# A nanobody against ribosomal protein eS24

The target is small ribosomal subunit protein eS24 from a Candidatus Bathyarchaeota archaeon: MSVLKCQVMNERVNPLLGRREVEFIVHHKNAGTPSRYSIREYFSLNFNVPLEQVYVYSIDTRFGCGISRGIVHIYDTNDVAAKIVPTHIKIRNLKPDERKKYIEEIKRKNFKGKKS

The starting nanobody is: QVQLVESGGGSVQAGGSLRLSCAASGKTSRIRRFGWFRQAPGKEREGVAALNVGNGATYYADSVKGRFTVSLDNAKNTVYLQMNSLKPEDTALYYCAASFNPRSSSIDDYFFPYWGQGTQVTVSA

Computed backbone of the complex, before any changes:
């Protein structure tokens, strides 16, 4: 099983938003771009913070490189993360099967036409 | 931020010794583990030694047990790798790594998000 080989490239504290903003790279040889959720787990473990305080904001892979770059935000508390993190980022950071279920649920609600 | 700078690399004859240093700067109080890794040309990077800051536990790869010693000067935020009885197969680029994760059970690079630029060690037959 391939294990993520992440490296921190830059790290910045944003005290106004109560978060650390981390630029990272990840090496992936024979595998595609790692999921946001797997990177989220990596940073939760290796920064010793709860998963709900860790959000991958972007990940970008150059064709043919086997290297991806990204930005992860690590919040001081769950309450701050809940307030600051946009909904689309929260959805992208779900487990893949949970993300699928959430997207299907939203499609069903939109199909029914809804208020509030 | 954590920054790591290795030094002490060089060329040495087989049987000789070298001492590598890794100076840590930035948010060093959060560091819970240090590791030494090496990568020879054409090979995968491999774990050599690791040290848990809290309890002092150390790990060594089987290939270096008894020859290499990892240690920490906490006051200077500097970790060392004493390499004795060096062999040509020890030739590699040696990296210092650091983690905020306190796990002491592995020298797997998965557990180390912070890396130095490396220092070259060359051992002649």
């Amino acid at each position: 099983m391939s294990v993520l080989k992440c490296q921190v490239m830059n790290e910045r504290v944003n005290p106004l938003l109560g978060r650390r903003e981390v630029e990272f790279i990840v090496h992936h040889k024979n595998a595609g771009t790692p999921s946001r959720y797997s990177i989220r787990e990596y940073f939760s473990l290796n920064f010793n913070v709860p998963l709900e305080q860790v959000y991958v904001y972007s990940i970008d892979t150059r064709f043919g490189c086997g290297i991806s770059r990204g930005i992860v935000h690590i919040y001081d508390t769950n309450d701050v993360a809940a307030k600051i993190v946009p909904t689309h980022i929260k959805i992208r950071n779900l487990k893949p099967d949970e993300r699928k279920k959430y997207i299907e649920e939203i499609k069903r609600k939109n199909f029914k036409g809804k208020k509030s | 931020q954590v920054q790591l700078v290795e030094s002490g690399g060089g060329s040495v004859q087989a049987g000789g010794s070298l001492r590598l240093s890794c100076a840590a700067s930035g948010k060093t109080s959060r560091i819970r583990r240090f590791g030494w890794f090496r990568q020879a040309p054409g090979k995968e990077r491999e774990g050599v030694a690791a040290l848990n800051v809290g309890n002092g536990a150390t790990y060594y790869a089987d290939s270096v047990k008894g020859r290499f010693t990892v240690s920490l000067d906490n006051a200077k935020n500097t970790v060392y790798l004493q390499m004795n009885s060096l062999k040509p197969e020890d030739t590699a680029l040696y990296y210092c790594a650091a983690s905020f994760n306190p796990r002491s059970s592995s020298i797997d690079d998965y557990f180390f998000p912070y890396w130095g630029q490396g220092t070259q060690v060359t051992v002649s037959a």

Residues are numbered sequentially along each chain, with no antibody numbering scheme. Nothing here has been made or assayed: structures and outcomes alike are computed.

The site on the target combines a strand, carrying Lys5, Gln7, Val8 and Glu11, with a helix, carrying Tyr42, Phe43, Leu45, Asn46 and Phe47. Leu4 and Asn48 lie in adjoining loops, and Arg20 on another strand. The starting nanobody meets this surface mainly through its CDR3 loop, with further contacts from Arg30 in CDR1 and from the framework. Each trial changes the nanobody and is compared with the working design, the best one so far.

## Trial 1: Ser99Thr

Ser99Thr, in CDR3, gives a better predicted binder. The serine only grazes target Asn46, whereas threonine forms a hydrogen bond to its backbone, and nanobody Pro102 comes to rest against target Asn48. Threonine keeps the hydroxyl and adds a methyl branch, which may help hold the residue in a bonding orientation. The change is carried forward.

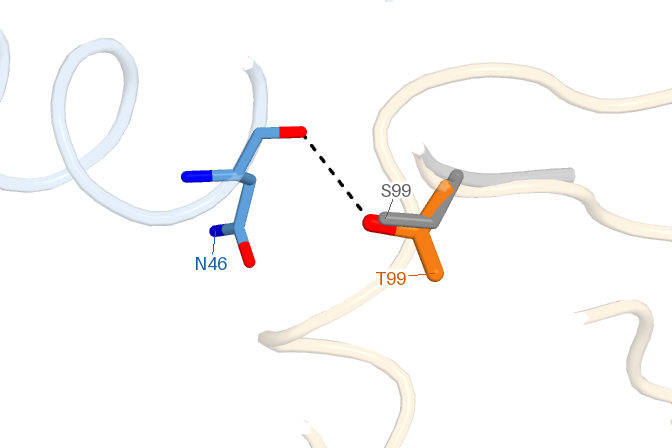
Ser99Thr beside target Asn46, with the old side chain in gray, the new one in orange and the target in blue. Here and below, any dashes link polar atoms that lie close in one sampled model; the text counts only contacts that most of the models share.

## Trial 2: Phe100Leu

With Phe100Leu at the next CDR3 position, the design ranks higher. Leucine does what phenylalanine did, packing against target Phe47 and bonding backbone to backbone with Asn46. The differences lie nearby. Nanobody Arg30 gives up its hydrogen bond to the backbone of target Phe47, gains a salt bridge with Glu11 and lies against Arg20, while Thr99 loses its new hydrogen bond.

Leucine may preserve the hydrophobic contact while leaving Arg30 room to find a charged partner. It joins the working design.

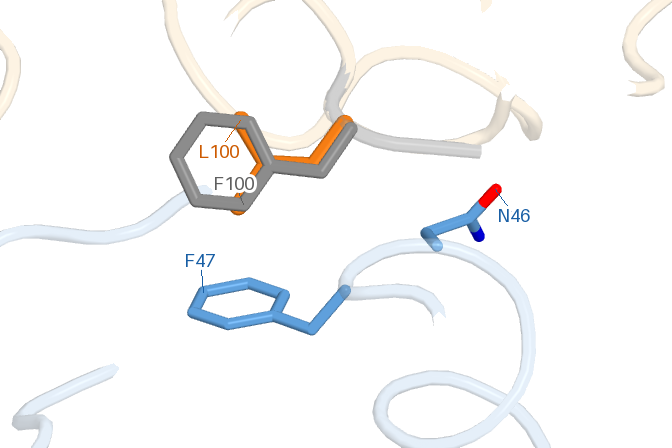
Phe100Leu with target Asn46 and Phe47.

## Trial 3: Asp109Glu/Pro113Val

The CDR3 pair Asp109Glu/Pro113Val yields a better predicted binder. Asp109 had packed against target Lys5 and formed a salt bridge with it, but the longer glutamate hardly reaches it. Val113 keeps proline's backbone bond to target Val8 and its packing on Tyr42, Asn46 and Phe47, and also touches Phe43.

Elsewhere, nanobody Thr99 now bonds to target Asn46, including its backbone. Nanobody Asn101 moves its hydrogen bond from Asn46 to the backbone of Leu45, and Tyr110 loses a backbone bond to target Tyr42. A branched hydrophobic residue plausibly suits this aromatic patch, but the gain cannot be assigned to either change. Both are kept.

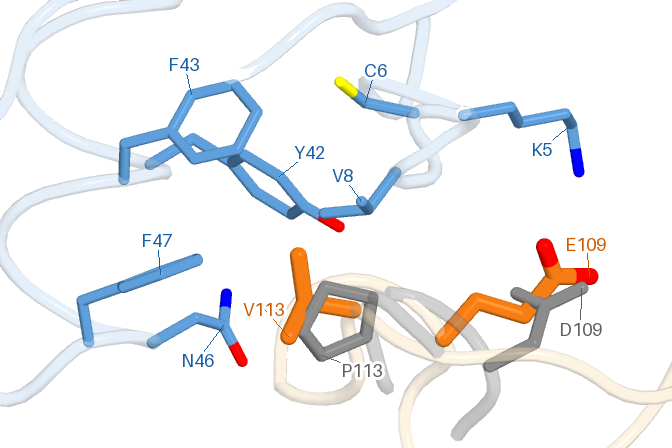
Asp109Glu/Pro113Val with target Lys5, Val8, Tyr42, Phe43, Asn46 and Phe47.

## Trial 4: Glu109Leu/Tyr114Val

Glu109Leu/Tyr114Val, both in CDR3, ranks far lower, and the variant has no reliable docking position. In the working design Glu109 has little contact with target Lys5, while Tyr114 packs on Val8 and Glu11 and forms a hydrogen bond to Glu11. Valine has neither tyrosine's reach nor its hydroxyl, making it the likelier cause, although the charge lost at 109 could also matter. Neither change is kept.

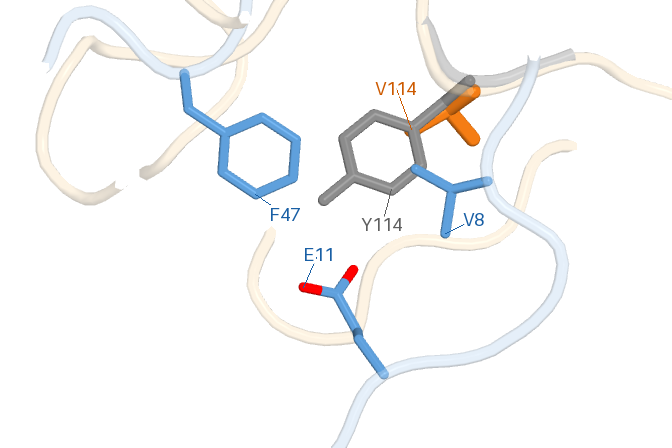
Tyr114Val, laid onto the working design's pose, with target Val8, Glu11 and Phe47.

## Trial 5: Arg30Ser/Leu100Phe

A much poorer predicted binder results from Arg30Ser/Leu100Phe, and its placement on the target is uncertain. Serine in CDR1 cannot replace arginine's salt bridge with target Glu11, though it removes a like charge near Arg20. Phenylalanine puts a larger side chain where leucine met target Phe47. Earlier designs accommodated Phe100, so suspicion falls on the loss of arginine, but the trial does not separate the two. Arg30 and Leu100 stay.

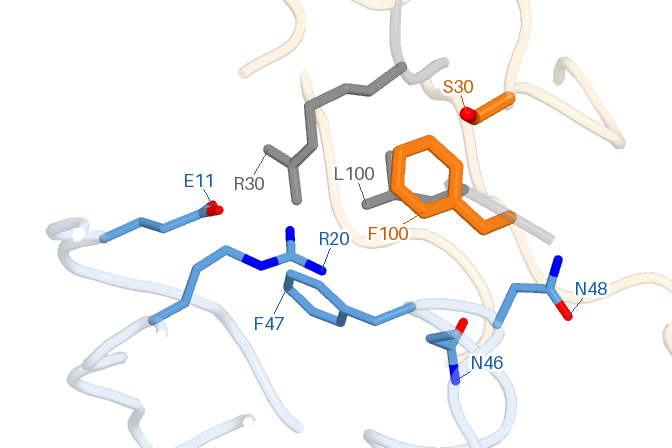
Arg30Ser/Leu100Phe with target Glu11, Arg20, Asn46 and Phe47.

## Trial 6: Thr99Ser/Val113Pro

Thr99Ser/Val113Pro, which restores two starting residues, ranks about level with the working design. Ser99 makes no lasting contact where threonine bonded to target Asn46. Pro113 retains the backbone bond to target Val8 and packs on Tyr42 and Asn46, but no longer on Phe43 or Phe47. Nanobody Leu100 and Phe112 lose backbone bonds, to Asn46 and Tyr42 respectively, while Tyr110 gains one to Tyr42.

The contacts do not explain why so much loss costs so little. Thr99 and Val113 remain in the working design, but the pair appears dispensable in this setting.

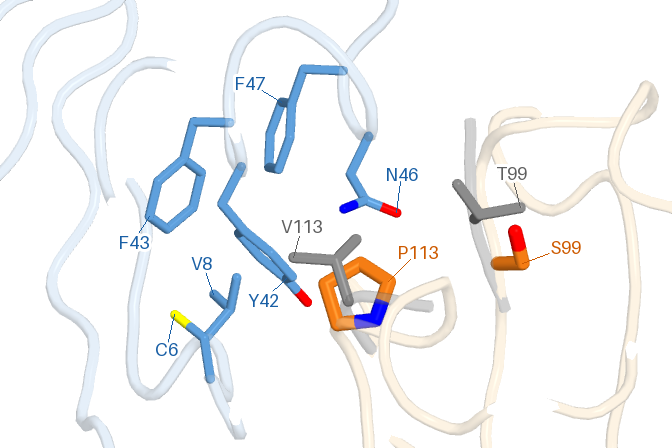
Thr99Ser/Val113Pro with target Val8, Tyr42, Phe43, Asn46 and Phe47.

## Trial 7: Thr99Lys/Tyr110Arg

After Thr99Lys/Tyr110Arg, the design ranks far lower and no dependable complex emerges. Lysine replaces the short side chain at target Asn46. Arginine replaces a CDR3 ring that packs on target Leu4, Tyr42 and Leu45, from a residue whose backbone also bonds to Asn46. Long, charged side chains are costly to bury and probably fit these sites badly, though either change could be responsible. Both are discarded.

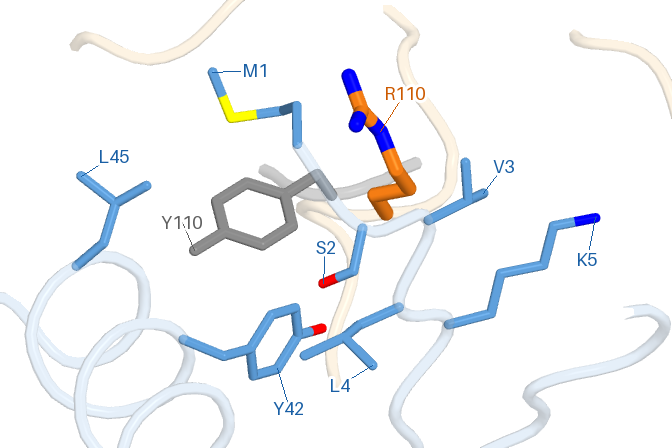
Tyr110Arg with target Leu4, Lys5, Tyr42 and Leu45.

## Trial 8: Ser104Tyr

Ser104Tyr makes the nanobody a much poorer predicted binder. This CDR3 serine has no persistent contact with the target, and tyrosine adds packing on Leu45. However, the hydrogen bonds from nanobody Thr99 and Leu100 to target Asn46 disappear. The bulky ring may displace the loop, gaining a peripheral contact at the expense of central ones. Ser104 is retained.

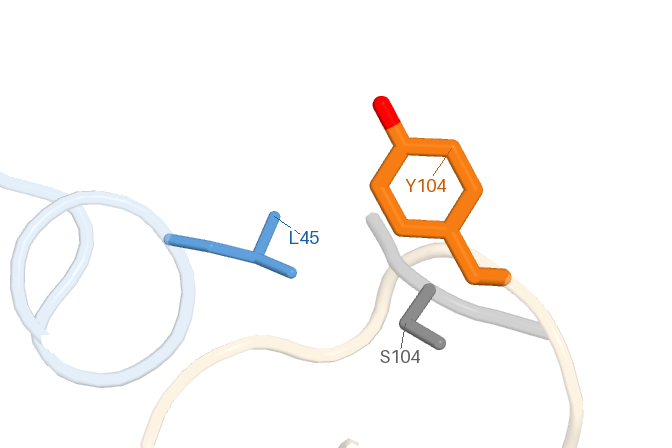
Ser104Tyr beside target Leu45.

## Trial 9: Tyr110Phe

Tyr110Phe, the removal of a single hydroxyl, ranks far lower. Phenylalanine still packs on target Tyr42 and Leu45 but loses Leu4, and its backbone bond switches from Asn46 to Tyr42. Nanobody Thr99 and Leu100 also lose their bonds to Asn46.

The tyrosine hydroxyl has no evident bonding partner on the target, so its role is unclear. It may help seat the ring or shape the loop. The working design keeps Tyr110.

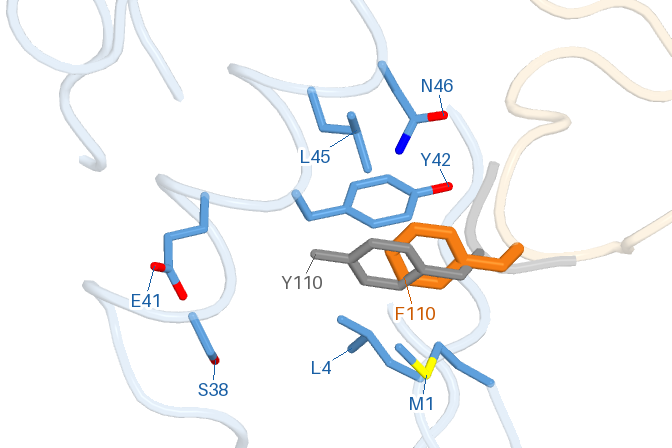
Tyr110Phe with target Leu4, Glu41, Tyr42, Leu45 and Asn46.

## Trial 10: Ala57Ser

Ala57Ser, in CDR2, leaves the ranking essentially unchanged. Neither residue is in regular contact with the target, so the added hydroxyl has little opportunity to matter. Nanobody Asn101 picks up packing on target Asn48, without apparent benefit. The change is not adopted.

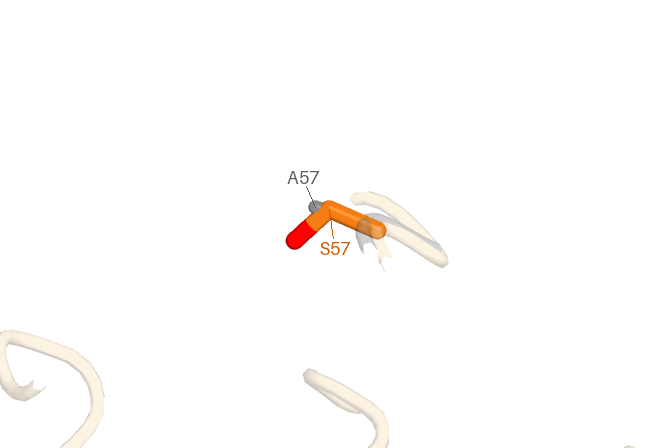
Ala57Ser, with no target residue near enough to be drawn.

## Trial 11: Phe112Tyr

The CDR3 change Phe112Tyr produces a far poorer predicted binder. Phe112 bonds through its backbone to target Tyr42 and Asn46, whereas tyrosine merely brushes Cys6 and Tyr42. Nanobody Thr99 loses its bonds to Asn46 and Gln1 leaves target Glu11, while Tyr110 gains a backbone bond to Tyr42.

Because Phe112 engages the target through its backbone, its ring may serve to support the loop in a space that cannot take a polar hydroxyl. Phenylalanine stays.

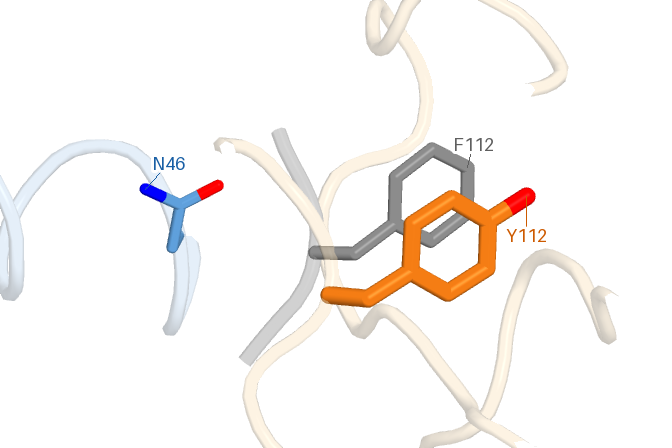
Phe112Tyr near target Asn46.

## Trial 12: Asn101Asp

With Asn101Asp, the design ranks far lower, and its binding position is unresolved. Asn101, in CDR3, packs on target Leu45 and forms a hydrogen bond to its backbone. Aspartate is nearly the same shape but lacks the amide's hydrogen bond donor. It would also bring a negative charge to the end of the helix, where backbone carbonyls tend to be exposed. Either effect could explain the drop, and the change is rejected.

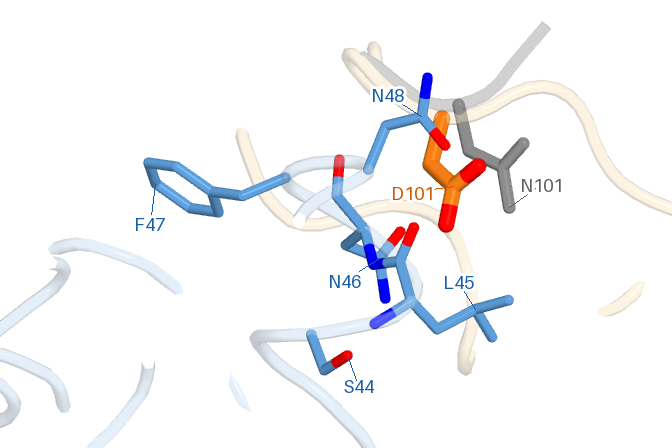
Asn101Asp, laid onto the working design's pose, with target Leu45, Asn46, Phe47 and Asn48.

## Trial 13: Leu100Gln

Leu100Gln is a poorer predicted binder. Glutamine keeps the backbone bond to target Asn46 and the packing on Phe47, and adds a hydrogen bond to Arg20. Nanobody Asn101 and Tyr110 gain contacts too, but Arg30 loses its salt bridge with target Glu11 and Thr99 its bonds to Asn46. A polar amide is probably a less suitable partner for Phe47, and may disturb Arg30 as well. Leucine remains.

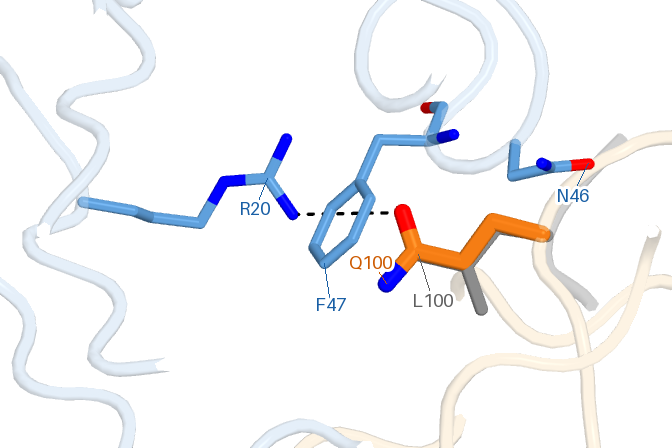
Leu100Gln with target Arg20, Asn46 and Phe47.

## Trial 14: Asn101His

Asn101His ranks far lower, with no trustworthy arrangement of the two proteins. Histidine can donate a hydrogen bond, but its ring is bulkier than the amide and presents the donor differently. Together with the aspartate result, this suggests that the contact with target Leu45 needs both asparagine's chemistry and its shape. Asn101 is kept.

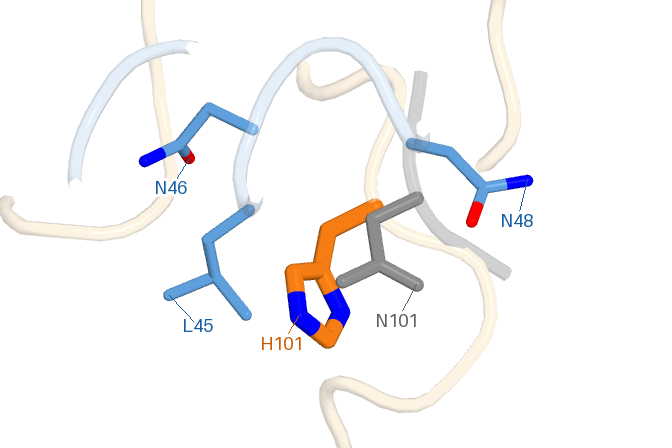
Asn101His with target Leu45, Asn46 and Asn48.

## Trial 15: Asn101Thr/Phe112Asn

Combining Asn101Thr/Phe112Asn gives a much poorer predicted binder, whose pose cannot be established. Threonine is shorter than asparagine and may not reach the backbone of target Leu45. Asparagine at 112 removes the ring that may support that residue's backbone bonds to target Tyr42 and Asn46. Both positions are sensitive when changed alone, so neither can be singled out. The working design is unaltered.

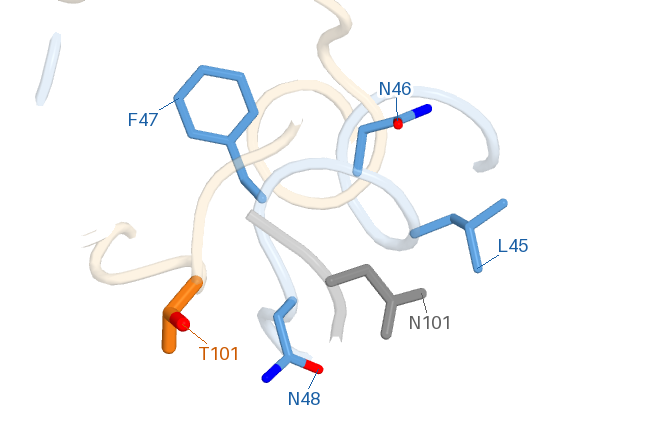
Asn101Thr, laid onto the working design's pose, with target Leu45, Asn46, Phe47 and Asn48.

## Trial 16: Leu100Ala/Phe111Tyr

The Leu100Ala/Phe111Tyr variant ranks lower. Alanine keeps the backbone bond to target Asn46 and still meets Phe47, though with less surface to offer. Phe111 had packed on target Leu45, but tyrosine only skims Leu45 and Asn46. Nanobody Asn101 shifts its hydrogen bond from Leu45 to Asn46, Thr99 and Phe112 each lose bonding to Asn46, and Tyr110 gains a backbone bond to Tyr42. Looser hydrophobic packing at either changed position could account for the result, and neither change is carried forward.

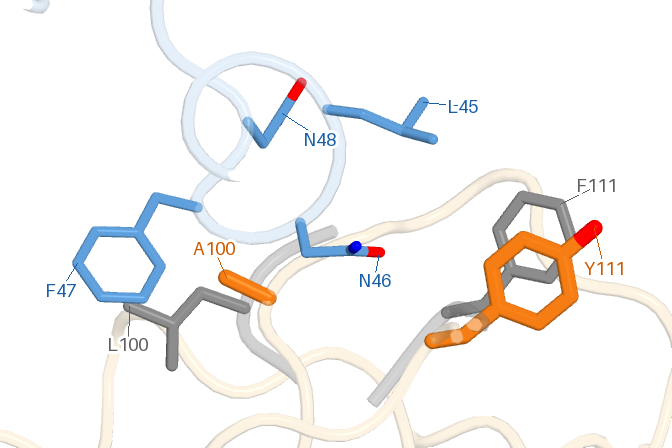
Leu100Ala/Phe111Tyr with target Leu45, Asn46, Phe47 and Asn48.

## The resulting design

The best design overall comes from trial 3 and carries Ser99Thr/Phe100Leu/Asp109Glu/Pro113Val. It is a far better predicted binder than the starting nanobody, and its interface is modelled with confidence.

Its sequence is: QVQLVESGGGSVQAGGSLRLSCAASGKTSRIRRFGWFRQAPGKEREGVAALNVGNGATYYADSVKGRFTVSLDNAKNTVYLQMNSLKPEDTALYYCAATLNPRSSSIDEYFFVYWGQGTQVTVSA

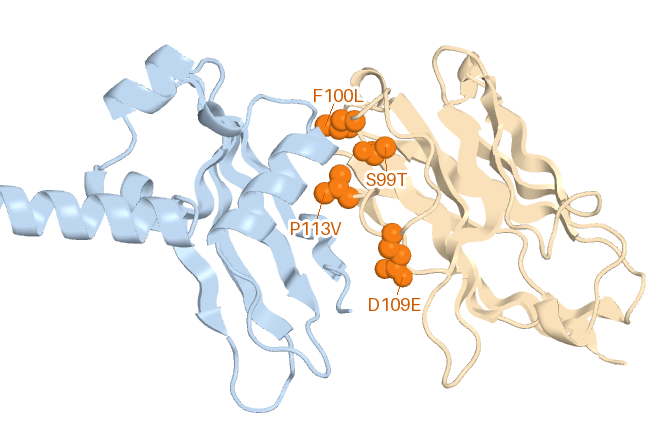
The final complex, with the target in pale blue, the nanobody in pale orange and the side chains that differ from the start as orange spheres.

## What this target wants from a binder

The predictions favor a CDR3 that lays hydrophobic side chains on the target's helix while forming hydrogen bonds around Asn46, many of them through the backbone. On the nanobody, position 100 does best with leucine against target Phe47, and position 101 with asparagine at the backbone of Leu45. Position 110 favors tyrosine across target Leu4, Tyr42 and Leu45, and position 112 favors phenylalanine, probably as a support for the loop.

Small residues serve at 99 and 113: threonine with valine, or about equally serine with proline. Phe111 on target Leu45, and Arg30 and Tyr114 at target Glu11, look worth preserving, although each was changed only in combination. A salt bridge from position 109 to target Lys5 appears unnecessary.

The predictions disfavor a bulky ring at 104, a polar amide at 100, and charge or extra bulk at 101. Even exchanging phenylalanine and tyrosine at 110 or 112 is costly. A new contact seems to be worth little if it unsettles the loop's existing fit around target Leu45, Asn46 and Phe47.